# Residue replacements in a minibinder against a peptidyl-prolyl cis-trans isomerase

The target was a peptidyl-prolyl cis-trans isomerase.

Target sequence: MSVATMSTNHGDITIELFDEDAPKTVENFKKLAADGFYDGLIFHRIIKDFMIQGGCPQGTGTGGPGYTFEDEINDHKAVRGSLAMANAGPNTNGSQFFIVTLEATPWLDGKHTVFGQVTDGMDVVDTLEGLPTDGRDKPREDAKIDKLTIT

Starting minibinder: QKREMTPFEAVVHFLLTYDGPIDSFERYILNFKLKKFLKEGLLSKSRYEKLVKRANELNAKYIKEHQ

The predicted pose of the binder on its target:
Amino acid sequence: MSVATMSTNHGDITIELFDEDAPKTVENFKKLAADGFYDGLIFHRIIKDFMIQGGCPQGTGTGGPGYTFEDEINDHKAVRGSLAMANAGPNTNGSQFFIVTLEATPWLDGKHTVFGQVTDGMDVVDTLEGLPTDGRDKPREDAKIDKLTIT
Amino acid sequence: QKREMTPFEAVVHFLLTYDGPIDSFERYILNFKLKKFLKEGLLSKSRYEKLVKRANELNAKYIKEHQ
Repeated sequence: MSVATMSTNHGDITIELFDEDAPKTVENFKKLAADGFYDGLIFHRIIKDFMIQGGCPQGTGTGGPGYTFEDEINDHKAVRGSLAMANAGPNTNGSQFFIVTLEATPWLDGKHTVFGQVTDGMDVVDTLEGLPTDGRDKPREDAKIDKLTIT
Repeated sequence: QKREMTPFEAVVHFLLTYDGPIDSFERYILNFKLKKFLKEGLLSKSRYEKLVKRANELNAKYIKEHQ
């Protein structure tokens, strides 16, 4: 079982990764993290009472790592603290992810790979969720991932 | 100098003026926001249903383009 530590400018978030239930997704996340891909990226979309989204290299929501890969739908539901892949529809996973803040999001079940669960620092996630945003849900002051490491 | 739109105004403006495709995740986000606006009393049920239908139509364009 792998553990991600996401160090943000508002504190640290610790996430258990589901290596066996979403192996390709977890390996992609590990590789990008090891390459420093996520370091310095922002949460470019925050929707209060729903989720925070990041992992776009341009900070716009339109970018990714230059490739896509298939969904790994599994029995994990997208609930508060779930780490899931953002996408543009079936089998379009790249680098973007979201952390759920709502208690449950059943309308997303079966549509996004759930590949982790926050185990510590949900108060940090809640702080990020509460940041002031513009009309496109982007934080007015950058919510930055300073470092993402996986052990 | 112009006043910024509220989140409600921005969503309604987008759905009434944009005529291109939107992907499925964007549709889910818009539907979530529209449902929240309905619960907050910012939309009538009739207007809510029309805007949800509009979001679905834009998403259908995306699906067709990416088949």

Every structure and binding outcome described here was computed, not measured.

## 1. S24D/F25L/Y28S

According to the model, S24D/F25L/Y28S likely diminished binding greatly, and the starting design remained the current lead. In that design's second helix, F25 packed against target A86, F98 and H112, Y28 lay against target L108 and K111, and S24 grazed target A88 and G89. The variant could not be placed reliably on the target. Losing both aromatic rings may have removed important packing, but no single replacement could be blamed.

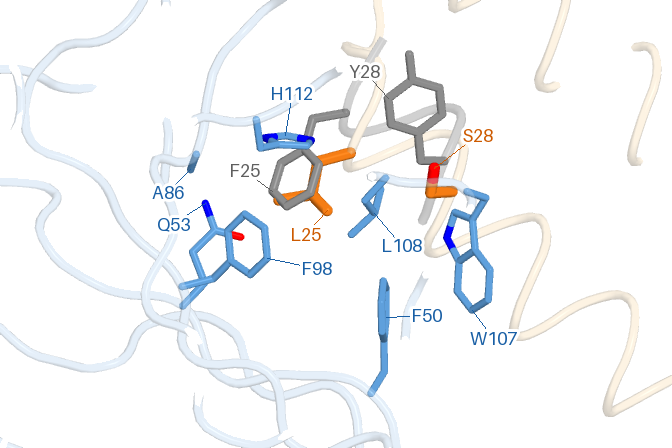
F25L and Y28S near target A86, F98, W107, L108 and H112, with old side chains gray, new ones orange and target residues blue. In every panel, a dashed line is a polar contact in that particular model; the text goes by what most predictions agree on, which may be fewer bonds.

## 2. S24P

The S24P variant's predicted grip was tighter than before, and it became the current lead. Where serine had only brushed the target's A88–G89 loop, proline packed against G89. Proline is often well tolerated at the start of a helix, and its rigid ring may have steadied the binder while supplying a small nonpolar contact.

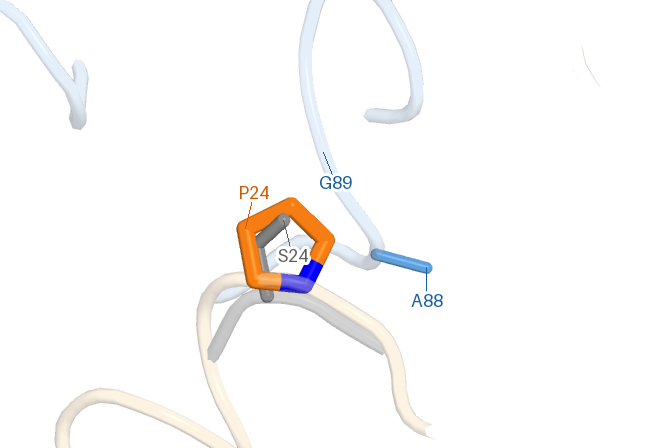
S24P beside target A88 and G89.

## 3. Y28E

Y28E was judged to strengthen predicted binding and was carried forward with P24. The tyrosine had rested against target W107, L108 and K111. Glutamate gave up W107, kept L108 and formed a salt bridge with K111. Pairing with the lysine's positive charge was apparently worth more than the ring's broader packing.

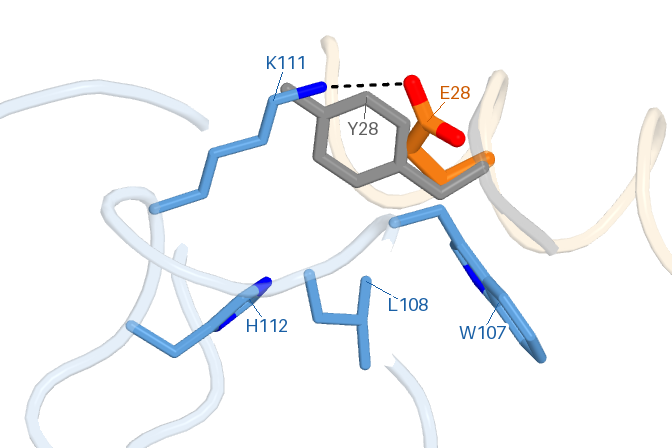
Y28E among target W107, L108, K111 and H112.

## 4. I29M

For I29M, binding was expected to be weaker than the current lead's, so isoleucine stayed. On the second helix, I29 packed against target R45 and I47, whereas methionine reached I47 and F50. The shift away from R45, or the cost of ordering a more flexible side chain, may explain the decline.

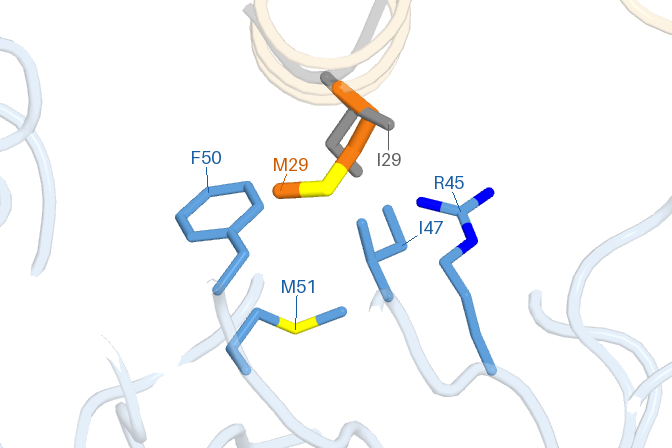
I29M near target R45, I47, F50 and M51.

## 5. R27T

The model suggested that R27T had no appreciable effect on binding, and it was not adopted. Binder R27, also on the second helix, placed a positive charge near target K111, while threonine made no persistent contact. Removing the like charge brought no evident benefit, perhaps because these flexible side chains repelled each other only weakly in water.

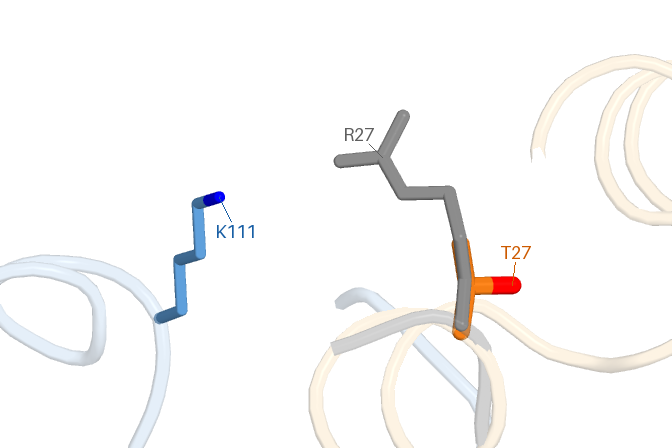
R27T near target K111.

## 6. R3K

With R3K, the modelled grip was about as tight as before, and the current lead stood. Neither arginine nor lysine engaged the target steadily from the binder's N-terminal loop. The replacement also preserved the positive charge, so little changed.

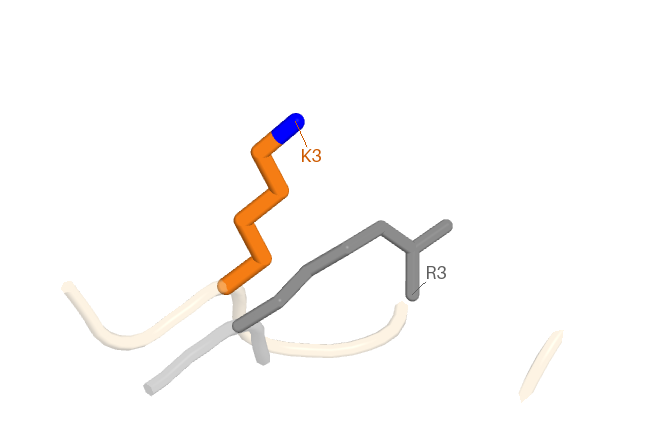
R3K, with no target residue close enough to be drawn.

## 7. Y62I

Y62I appeared to weaken binding in the prediction and was set aside. From the binder's third helix, Y62 made a hydrogen bond to the backbone of target A88. Isoleucine, shorter and lacking a hydroxyl, had no lasting contact with the target. Loss of that bond was the likely cost.

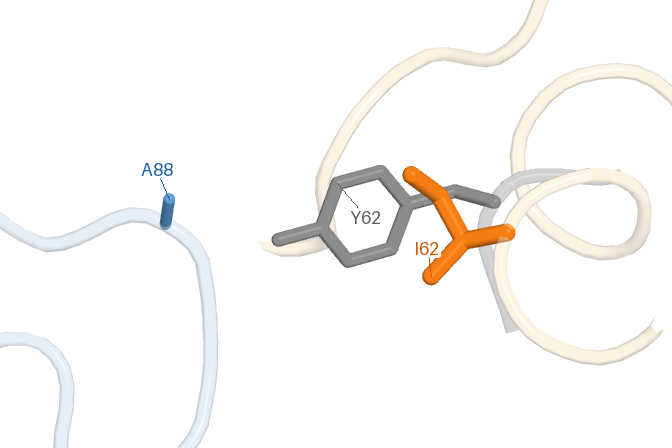
Y62I near target A88.

## 8. F32W

The F32W variant was expected to bind less well than the current lead, which kept its phenylalanine. From the second helix, F32 sat against a hydrophobic patch formed by target I47, F50 and W107. Tryptophan retained these partners and added D49, but binder K36 lost its hydrogen bond to the backbone of target K48. The larger ring may have crowded the site and disturbed the neighboring polar contact.

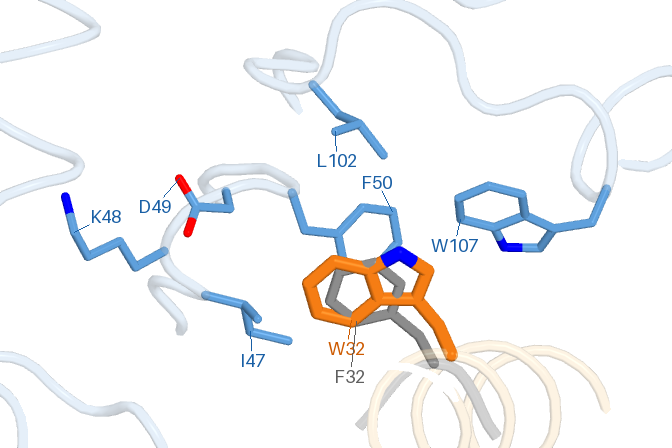
F32W among target I47, K48, D49, F50, L102 and W107.

## 9. N31L

By the model's account, N31L likely made little difference to binding, and asparagine was retained. Although position 31 lay on the second helix beside F32, neither side chain touched the target consistently. The added hydrophobicity presumably had no target surface to cover.

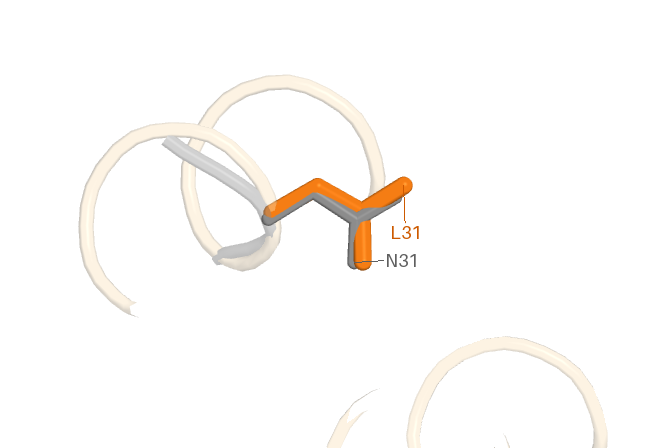
N31L, with no target residue within drawing range.

## 10. D23E/E26Y/K33A

The computed grip of D23E/E26Y/K33A was far looser than before, and the variant was discarded. In the current lead, D23 lay against target A88 from the loop preceding the second helix. On that helix, E26 formed a salt bridge with target R45, and K33 paired with target D137 while packing against I47.

No dependable binding arrangement emerged for the variant. Neither tyrosine nor alanine can form a salt bridge, so lost charge pairing was a plausible cause, although the replacements' separate effects were unresolved.

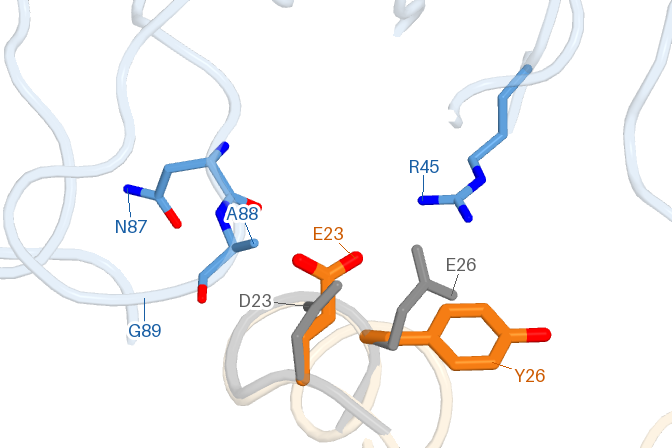
D23E and E26Y, with the variant laid onto the earlier design's pose, near target R45, N87, A88 and G89.

## 11. Y62L

Y62L was estimated to weaken binding, leaving the current lead in place. Like isoleucine, leucine lost the hydrogen bond to the backbone of target A88 and made no stable contact in its place. The agreement between these differently branched side chains suggested that the position needed tyrosine's reach and polar tip.

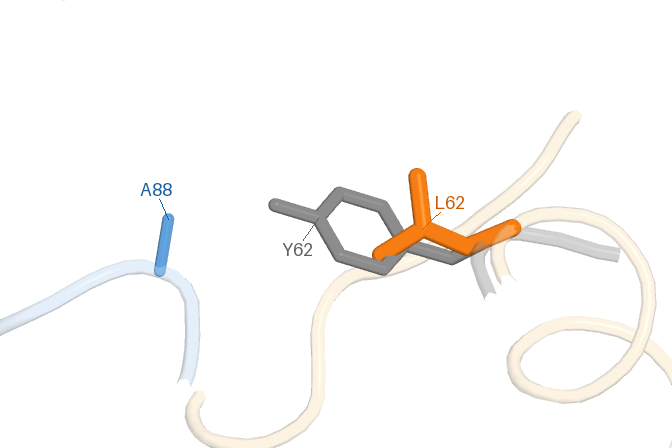
Y62L near target A88.

## 12. R27Q

For R27Q, binding was expected to be on par with the current lead's, and arginine remained. Glutamine removed the positive charge near target K111 but found no steady partner. Together with R27T, this suggested that the apparent repulsion cost little.

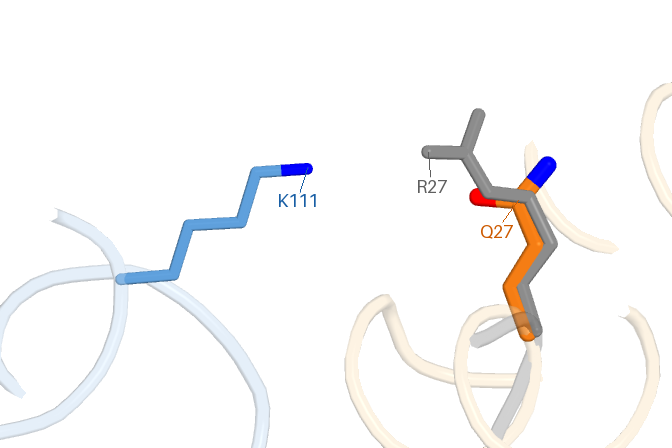
R27Q near target K111.

## 13. E4D/F25I/R27Y

The model indicated that E4D/F25I/R27Y likely reduced binding sharply, and none of these replacements was kept. Beforehand, E4 in the binder's N-terminal loop formed a salt bridge with target R140, F25 nestled against target A86, F98 and H112, and R27 lay near target K111. The variant's position on the target was too uncertain to assign contacts.

As in design 1, an aliphatic residue had displaced F25. This cast suspicion on the loss of its ring, though F25 was never replaced alone and the bulky Y27 could also have contributed.

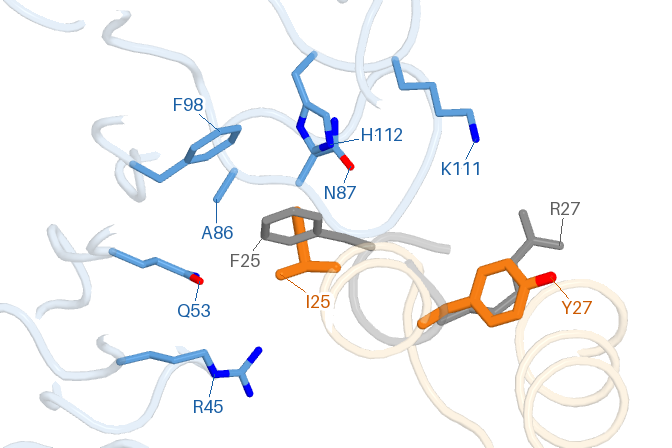
F25I and R27Y near target R45, Q53, A86, N87, F98, K111 and H112.

## 14. E4D/D23E/Y62W

The E4D/D23E/Y62W variant had a looser predicted grip than the current lead and was not pursued. D4 preserved the salt bridge with target R140, and E23 still lay against target A88. W62, however, exchanged tyrosine's hydrogen bond to the A88 backbone for packing against target G89.

That loss fitted the other results at position 62, although this design did not isolate it. The surviving contacts also suggested that D23E and E4D were not in themselves the cause of the severe declines in designs 10 and 13.

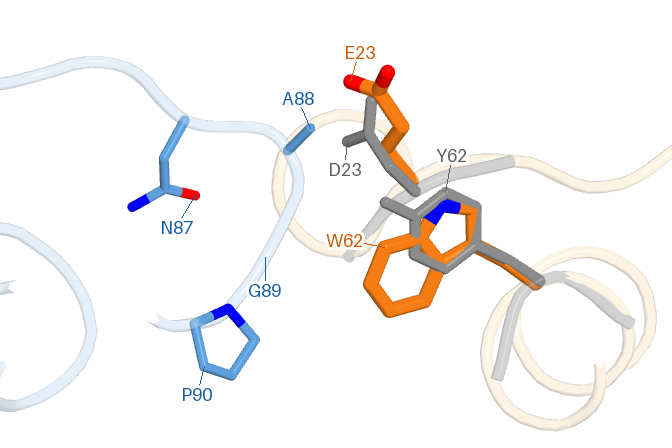
D23E and Y62W beside target N87, A88, G89 and P90.

## 15. P7K/A10V/E65A

P7K/A10V/E65A was predicted to strengthen binding and became the current lead. On the first helix, P7 had made no regular contact and A10 only skimmed target G135. K7 hydrogen-bonded to target T133 and the D134 backbone, packed against G135 and formed a salt bridge with D137. The larger V10 rested against target G135 and R136. Position 65, on the third helix, stayed clear of the target with either side chain.

Elsewhere, binder I29 lost its packing against target R45, and binder K33 its packing against I47. Fuller engagement of the T133–D137 loop probably outweighed these losses, but the gain could not be credited to any one replacement.

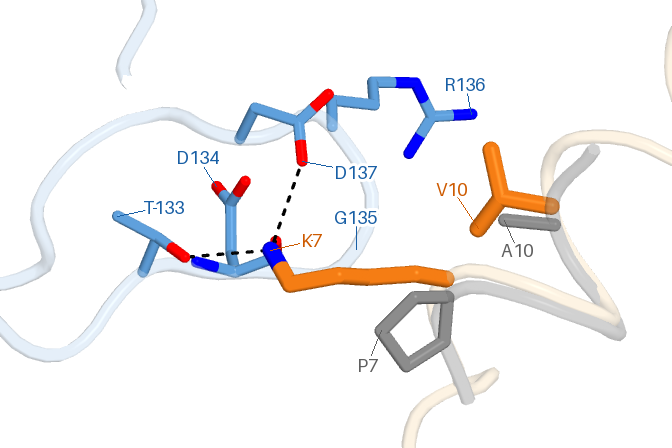
P7K and A10V along target T133, D134, G135, R136 and D137.

## 16. K36R

With K36R, binding was expected to match the current lead's, so lysine stayed. On the second helix, K36 formed a hydrogen bond to the backbone of target K48 and a salt bridge with D49. Arginine instead hydrogen-bonded to the backbone of both residues, and binder K33 regained its packing against target I47. The gains and the lost salt bridge seemed to balance.

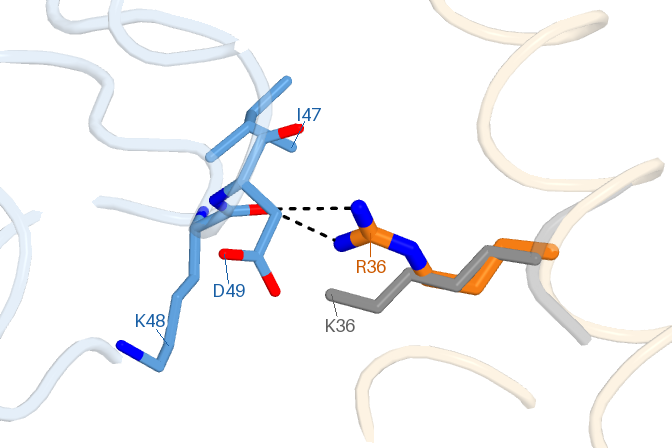
K36R near target I47, K48 and D49.

## The final design and the target's preferences

The best design overall was design 15, carrying P7K/A10V/S24P/Y28E/E65A. Its interface was modelled with confidence, and its predicted binding was far stronger than the starting design's.

Final sequence: QKREMTKFEVVVHFLLTYDGPIDPFEREILNFKLKKFLKEGLLSKSRYEKLVKRANELNAKYIKAHQ

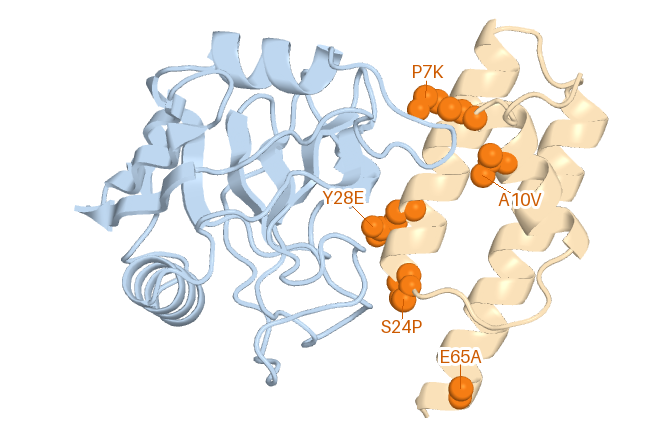
The whole final complex, with the target pale blue, the binder pale orange and side chains that differ from the start shown as orange spheres.

The predictions favored a second helix with phenylalanine at binder position 32, against target I47, F50 and W107, and probably at position 25, against A86, F98 and H112. Isoleucine was preferred to methionine at 29. Along the target's A88–G89 loop, they favored proline at binder position 24 and a hydrogen-bonding tyrosine at 62.

Complementary charges surrounded this core. Binder E28 paired with target K111 and, in the final model, also hydrogen-bonded to H112. Binder E26 paired with target R45, E4 with R140, K33 with D137 and K36 with D49, although arginine served about as well at 36. On the first helix, the favored combination set lysine at 7 and valine at 10 against the target's T133–D137 loop.

The predictions argued against enlarging F32 to tryptophan or making Y62 aliphatic. With less certainty, they also argued against replacing F25 with an aliphatic residue or removing the E26 and K33 charges together. The single replacements tried at binder positions 3, 27 and 31 offered no predicted advantage.